Biochemist: The target is a polymerase nucleotidyl transferase domain-containing protein from Bacillota.

Its sequence: MKREKDLVEFYAQKYPFTFVDSDGINHEGLLRRRERAWKLAKEAALLLKKRYGAKKVVVFGSLVHNLWFTMSSDVDLAAWGIPDDCFYAAAGEITEMNEEFNVDLVDGEKCPPFLRKAIKEGIEA

The starting minibinder: SEDEEDKAFLRFLVRELFGAPLFERGAGGATEYALFKALNAPPEQREVIIRRFLAVYLEVAAQQ

In silico complex, binder last:
Amino acid sequence: MKREKDLVEFYAQKYPFTFVDSDGINHEGLLRRRERAWKLAKEAALLLKKRYGAKKVVVFGSLVHNLWFTMSSDVDLAAWGIPDDCFYAAAGEITEMNEEFNVDLVDGEKCPPFLRKAIKEGIEA
Amino acid sequence: SEDEEDKAFLRFLVRELFGAPLFERGAGGATEYALFKALNAPPEQREVIIRRFLAVYLEVAAQQ
């Protein structure tokens, strides 16, 4: 009796939900938020290259896969070539570029293995 | 515990239900990353996270 649909039904009752809550319904608002997120990602990539020596920047995660993008999604960036001694300063500056998004910066060369697939699926900015 | 059961369910969704469809569409890495963030999220976010994963599951299932 441990079938996939039995478990899904159990959790649907445990956490009652609608697929139409504000996080997922407003297609127009979500599209505009995604556009703002991409604008920020491109501006951040330029800053990382020009000011911090990044040789390559990749946007990854929910921003490149609409299925996972929501009104609360982060902007996820991977960068290569930023010197270790200024990496946290770079992360701080791109976070301070905006008030709307959490911006995560990962070191593309030193990232955990499980992130490598997500980054490989990403889009170079 | 209830938290550990929720985490097991999230792993189940990714492994059993998102598997071939999302990974074959080139979204497998992003799905694993979403799972990682979900497993490390504060417990008070658990309901919102479960709802999001269920919504993704039903959308993927509808495309089959």
């Amino acid at each position: 009796m441990k079938r996939e649909k039995d478990l899904v039904e159990f959790y649907a009752q445990k956490y009652p939900f609608t697929f139409v809550d504000s996080d997922g319904i407003n297609h127009e608002g979500l599209l505009r938020r995604r556009e703002r997120a991409w604008k920020l990602a491109k501006e951040a990539a330029l800053l990382l290259k020009k000011r911090y020596g990044a040789k390559k920047v990749v946007v990854f995660g929910s921003l490149v896969h609409n299925l996972w993008f929501t009104m609360s999604s982060d902007v996820d960036l991977a960068a290569w070539g930023i010197p270790d001694d200024c990496f946290y300063a770079a992360a701080g500056e791109i976070t301070e570029m905006n008030e709307e998004f959490n911006v995560d910066l990962v070191d593309g060369e030193k990232c955990p293995p499980f992130l490598r697939k997500a980054i490989k699926e990403g889009i170079e900015a | 515990s209830e938290d550990e059961e929720d985490k097991a369910f999230l792993r189940f969704l990714v492994r059993e239900l998102f598997g071939a469809p999302l990974f074959e569409r080139g979204a497998g890495g992003a799905t694993e990353y979403a799972l990682f963030k979900a497993l490390n999220a504060p417990p008070e976010q658990r309901e919102v996270i479960i709802r999001r994963f269920l919504a993704v599951y039903l959308e993927v299932a509808a495309q089959q």

Structural biologist: All structures and binding effects here are computed predictions, not experimental measurements.

Biochemist: Does G29Y weaken the binder's interaction with the target?

Structural biologist: Yes, it is predicted to weaken it, so the starting design remains our reference, the best so far. The binder's loop residue G29 hydrogen-bonds through its backbone to target E121, while the variant has no reliable pose. The loop may need glycine's flexibility or small size.

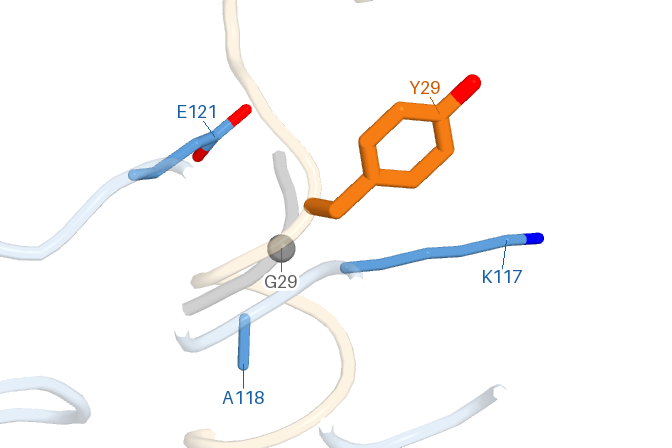
G29Y near target K117, A118 and E121, with the old side chain gray, the new one orange and the target blue. Dashes in these pictures mark polar contacts in a single prediction; the discussion ignores those that don't recur across predictions.

Biochemist: Would Y33D be a gain or a loss for binding?

Structural biologist: A large predicted loss. Y33, on binder helix 3, sits against target F60, G61, F114, L115 and A118 and hydrogen-bonds to D76. The variant cannot be placed with confidence, but aspartate would plausibly leave that hydrophobic pocket empty and repel D76.

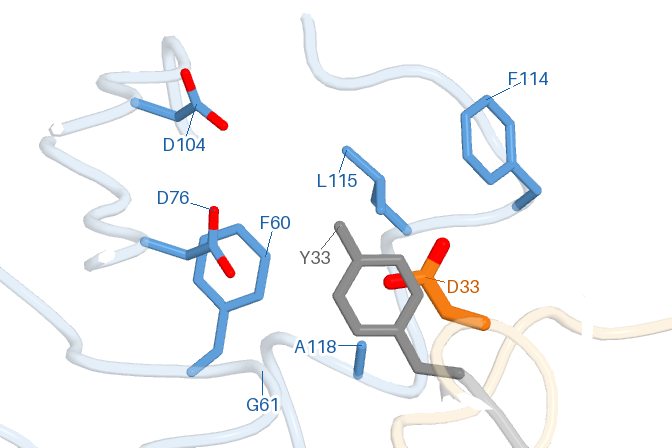
Y33D among target F60, G61, D76, F114, L115 and A118.

Biochemist: Assuming R52H were built, would it beat the reference at binding?

Structural biologist: Probably not; it is predicted to fall short. R52, on binder helix 4, only grazes target T70, and histidine's placement is uncertain. So faint a contact does not explain the loss.

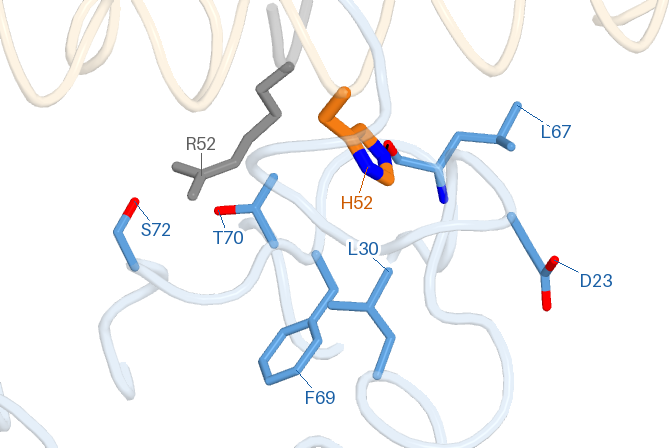
R52H near target L67, F69, T70 and S72.

Biochemist: For V56A, which way does binding move?

Structural biologist: Downward: modelled binding deteriorates. V56, also on binder helix 4, just brushes target L67, and the variant's pose is unresolved. Alanine may be too small to support the local packing.

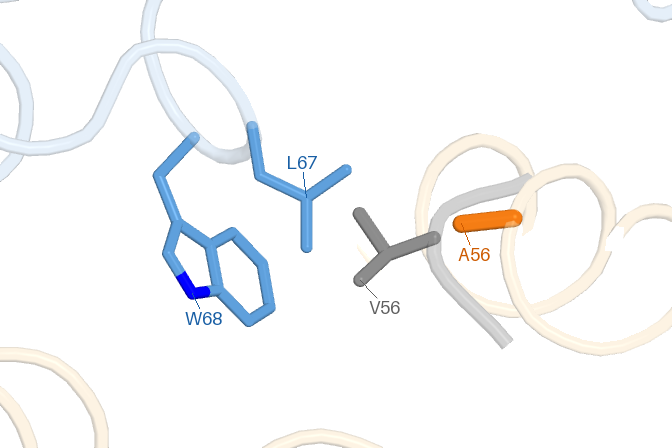
V56A laid onto the reference pose, with target L67 and W68.

Biochemist: Does binding get worse or better with L54Y?

Structural biologist: Most likely neither, by the predictions, so leucine stays. This helix 4 position trades contact with target Y11 for A12, while binder Y57 loses touch with target V8. The ring seems to fit without adding anything overall.

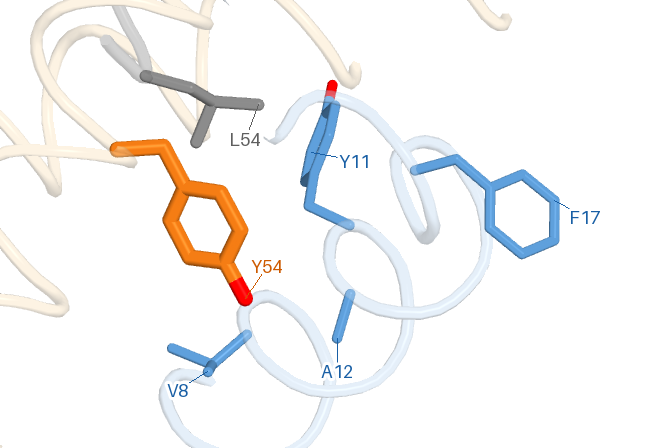
L54Y beside target V8, Y11, A12 and F17.

Biochemist: Does F53V weaken the interaction?

Structural biologist: Yes, the computed interaction weakens. F53, on binder helix 4, rests against target W68. No dependable pose emerges with valine, which may be too short to replace the ring.

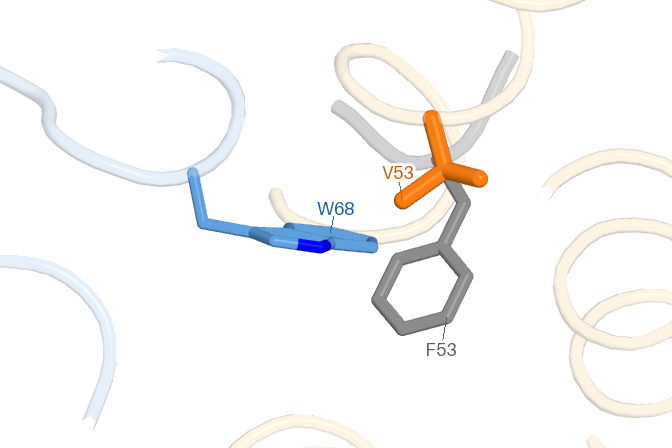
F53V overlaid on the reference pose, with target W68.

Biochemist: Would F9S+E32M be a gain or a loss?

Structural biologist: A predicted loss. F9, on binder helix 1, nestles among target L7, V8 and Y11, and E32, on helix 3, forms a salt bridge with target K117. Serine gives up hydrophobic bulk and methionine gives up the charge, but the pose is uncertain and neither change is tested alone.

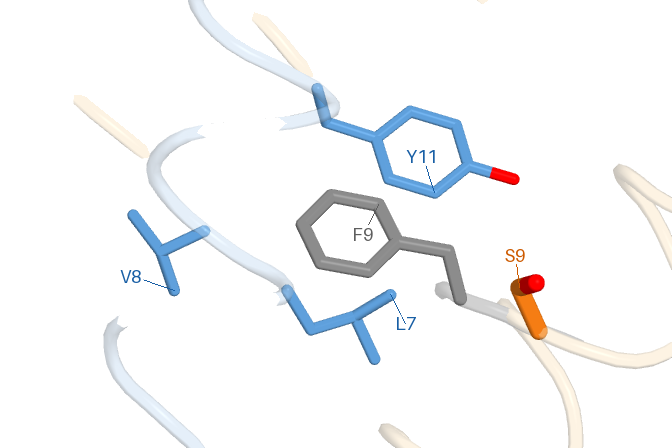
F9S laid onto the reference pose, with target L7, V8 and Y11.

Biochemist: If F36M were built, would it bind better than the reference?

Structural biologist: Probably not; it is expected to fall short. F36, on binder helix 3, lies against target F114. Methionine's contacts are unclear, but a flexible chain may match that aromatic surface less well than a flat ring.

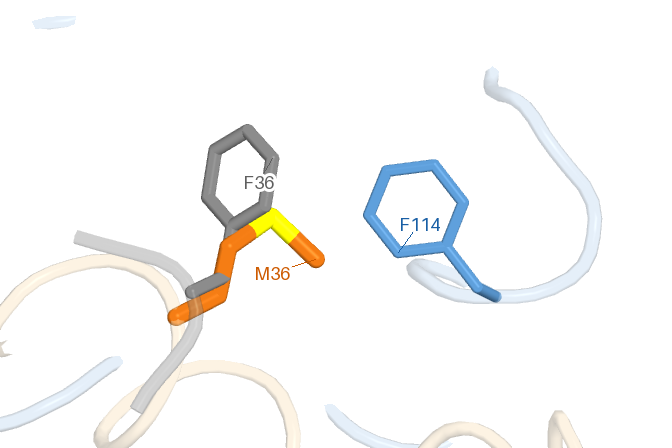
F36M beside target F114.

Biochemist: In which direction does E32Y take binding?

Structural biologist: Downward, in the prediction, with no trustworthy pose. Neutral tyrosine cannot keep the salt bridge to target K117. Both variants that remove this binder charge fare worse, which suggests it is useful.

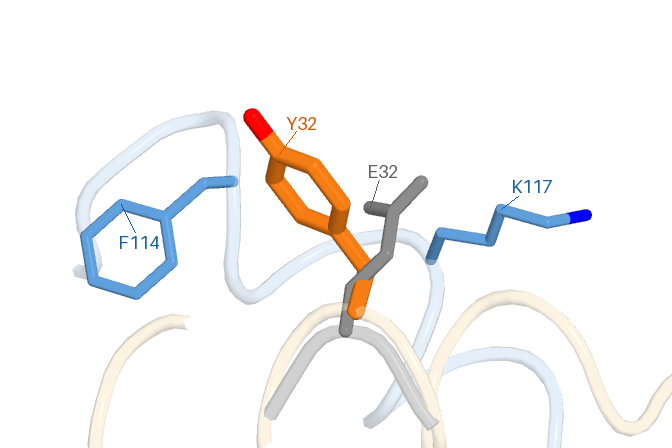
E32Y near target F114 and K117.

Biochemist: Is binding worse or better with Y33I?

Structural biologist: Worse, the predictions say, and the binding geometry is left in doubt. Isoleucine is hydrophobic but lacks both the ring and the hydroxyl that can bond to target D76. Together with Y33D, this suggests the pocket favors tyrosine's particular shape and chemistry.

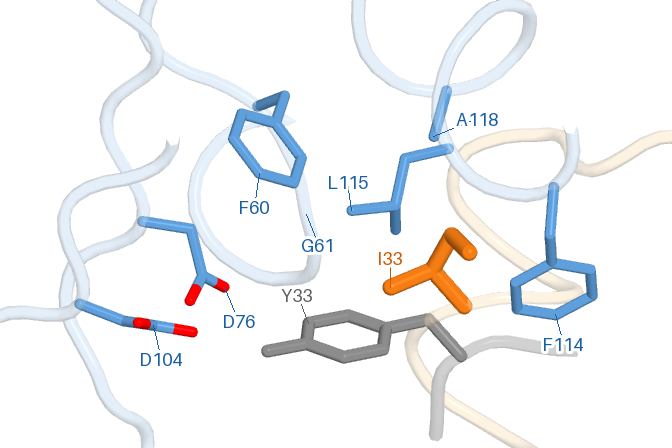
Y33I among target F60, G61, D76, F114, L115 and A118.

Biochemist: Does A34E weaken the interaction?

Structural biologist: No, the predicted interaction tightens, and this becomes the reference. On binder helix 3, glutamate touches target W68 just as alanine does. Elsewhere, binder L17 gains contact with target W68, binder F23 meets target L67, and binder G26 makes a backbone hydrogen bond to target H65. Binder D6 loses its backbone hydrogen bond with target Y11, and binder K37 its salt bridges to target D74 and D76. The benefit may come from this wider resettling.

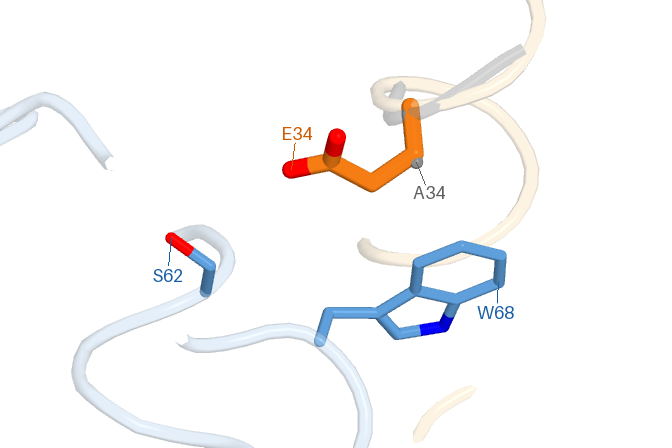
A34E beside target S62 and W68.

Biochemist: On that reference, would V56I be a gain or a loss?

Structural biologist: A computed loss. Binder V56 now contacts target L67 and W68, and so does isoleucine, so the contacts offer no explanation. With alanine also worse earlier, valine may simply be the best size of the three.

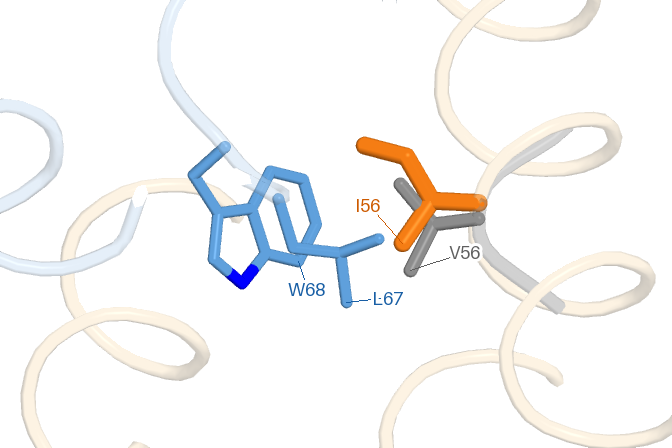
V56I beside target L67 and W68.

Biochemist: Assuming A30N+F53D were built, would it beat the reference?

Structural biologist: Probably not; predicted binding falls far short, with no credible pose. Binder loop residue A30 fits against target G61 and H65, its backbone bonding to E121, while binder F53 contacts target W68. Asparagine could crowd the loop and aspartate could bury a charge, but this step cannot separate them.

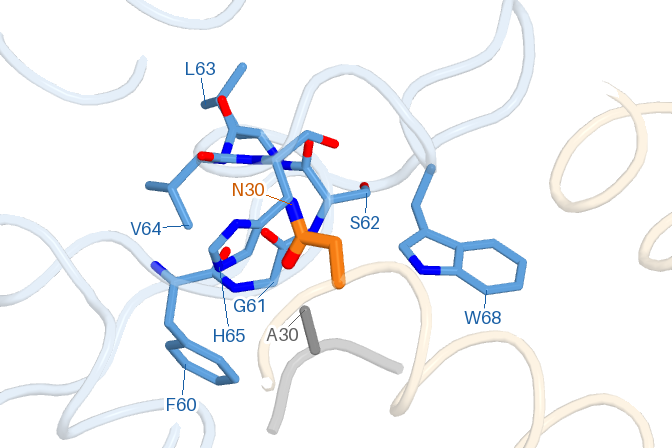
A30N overlaid on the reference pose, near target G61, S62, H65 and W68.

Biochemist: For E34Q, which way does binding go?

Structural biologist: Downward: predicted binding deteriorates, so the binder keeps E34. Both side chains lie against target W68, which leaves the difference unexplained. Since they are similar in size, and alanine is also worse, the negative charge may matter.

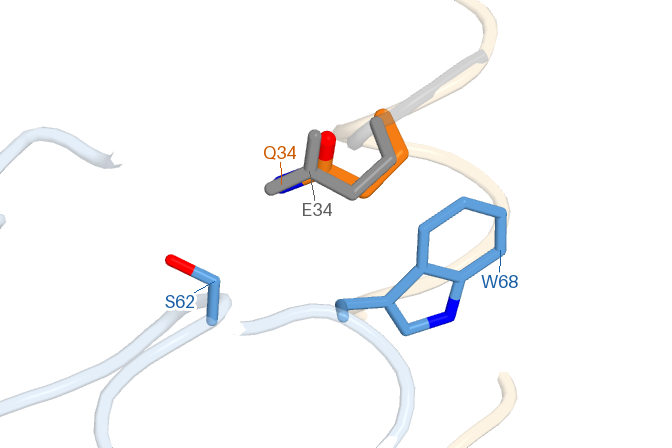
E34Q beside target S62 and W68.

Biochemist: Does binding get worse or better with G29Y+L54M?

Structural biologist: Far worse, as modelled, and the pose is unreliable. In the reference, binder G29 bonds to target E121 and binder L54 touches target A12. G29Y is a suspect because it hurts the starting design by itself, but methionine's share is unknown.

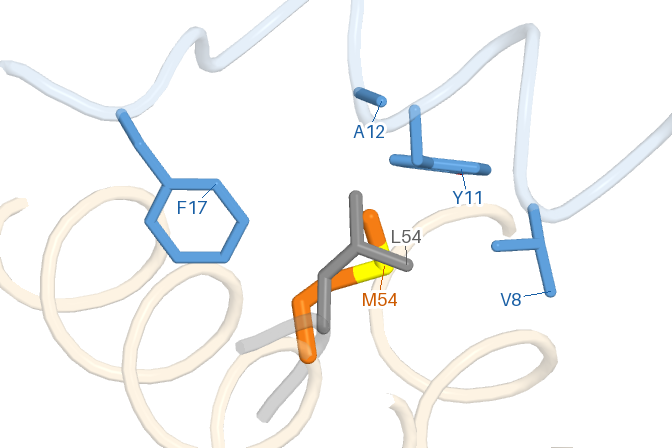
L54M near target V8, Y11, A12 and F17.

Biochemist: Does G28K weaken the interaction?

Structural biologist: No, the predicted interaction is essentially unaffected, and glycine stays. Either residue in this binder loop bonds to target E121 through its backbone, which may explain the tolerance. Binder E32 regains a salt bridge with target K117, while binder L17 loses target W68.

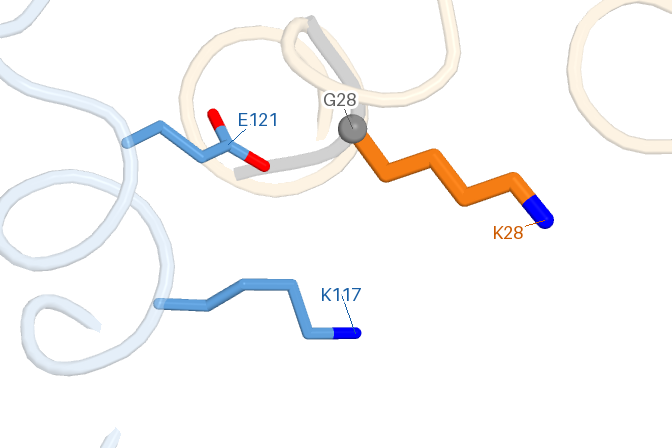
G28K near target K117 and E121.

Biochemist: Would T31P be a gain or a loss?

Structural biologist: A predicted gain, and it joins A34E in the reference. At the start of binder helix 3, threonine touches and hydrogen-bonds to target W68. Proline gives up that bond and lies against both H65 and W68. The pose shifts: binder V14 and F18 replace L17 against target W68, and binder F23 leaves target L67. Binder D6 recovers its backbone bond with target Y11 but loses a hydrogen bond to Y15. Proline often suits a helix's first turn, so it may help by stiffening this junction.

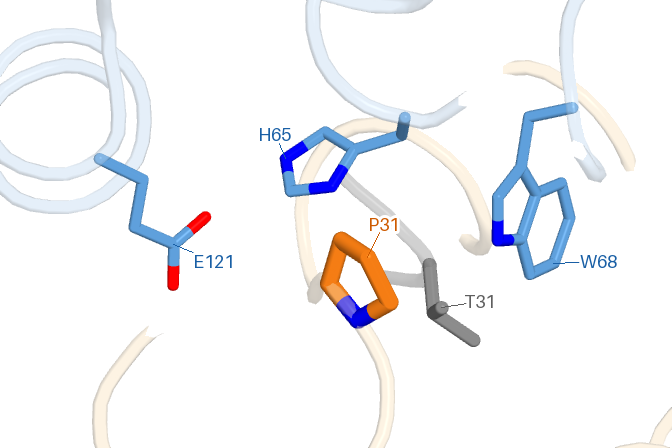
T31P near target H65, W68 and E121.

Biochemist: If G26A+F53L were built, would it beat the reference?

Structural biologist: Most likely, yes; predicted binding improves, and both changes are kept. On binder helix 2, G26 has no stable target contact, whereas alanine touches target L67 and forms a backbone-to-backbone hydrogen bond with it. Neighboring A27 gains contact with target L67 and W68, including a backbone bond to W68. Binder L53 keeps phenylalanine's contact with L67 but not W68. Binder V14 and F18 also leave W68, and P31 leaves target H65. Alanine may steady helix 2 while leucine makes room, but neither can be credited alone.

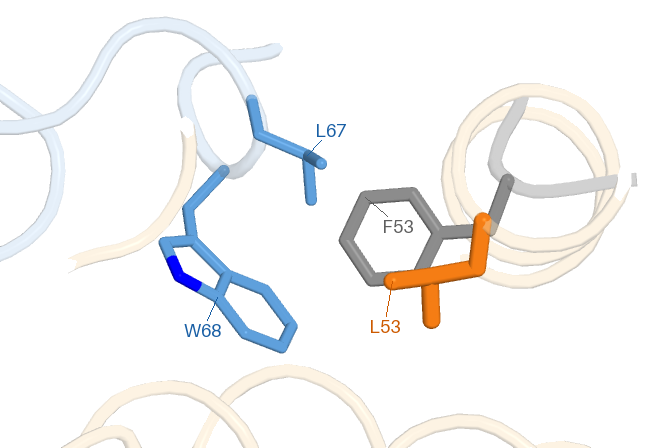
F53L beside target L67 and W68.

Biochemist: Which design is best overall?

Structural biologist: The one carrying G26A+T31P+A34E+F53L. Its predicted binding is far better than the starting design's, and its interface is modelled with confidence.

Its sequence: SEDEEDKAFLRFLVRELFGAPLFERAAGGAPEYELFKALNAPPEQREVIIRRLLAVYLEVAAQQ

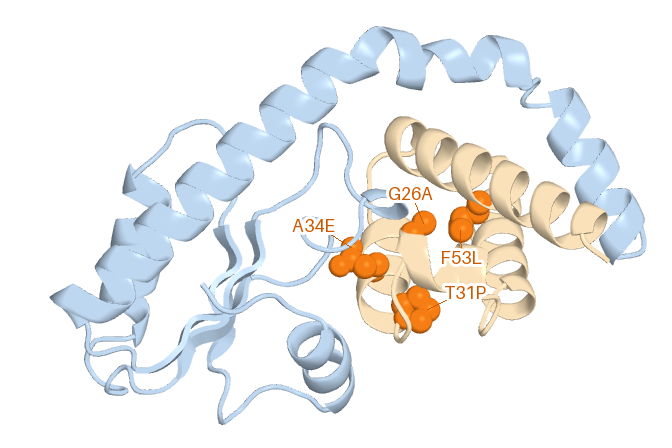
The final complex, with the target pale blue, the binder pale orange and the side chains that differ from the start as orange spheres.

Biochemist: What does this target want from a binder?

Structural biologist: The predictions favor aromatic anchors on binder helix 3: tyrosine at 33 for the pocket beside target D76, and phenylalanine at 36. They prefer glutamate at 34, which in the final model touches target W68 and bonds to the backbone of S62, despite lying near D76. In that model, binder F9 and L54 cover the target helix around Y11, and binder K37 pairs with target D74 and D76.

Around target L67 and W68, they favor binder proline at 31, valine at 56, and alanine at 26 together with leucine at 53. Arginine is preferred at 52, where it ends up bonding to the backbone of target N66, L67 and F69. The binder loop facing target E121 does well with small residues at 29 and 30.

They argue against tyrosine at binder positions 29 or 32, losing the rings at 33 or 36, valine at 53, and resizing 56. Lysine at 28 and tyrosine at 54 are tolerated but bring no predicted gain.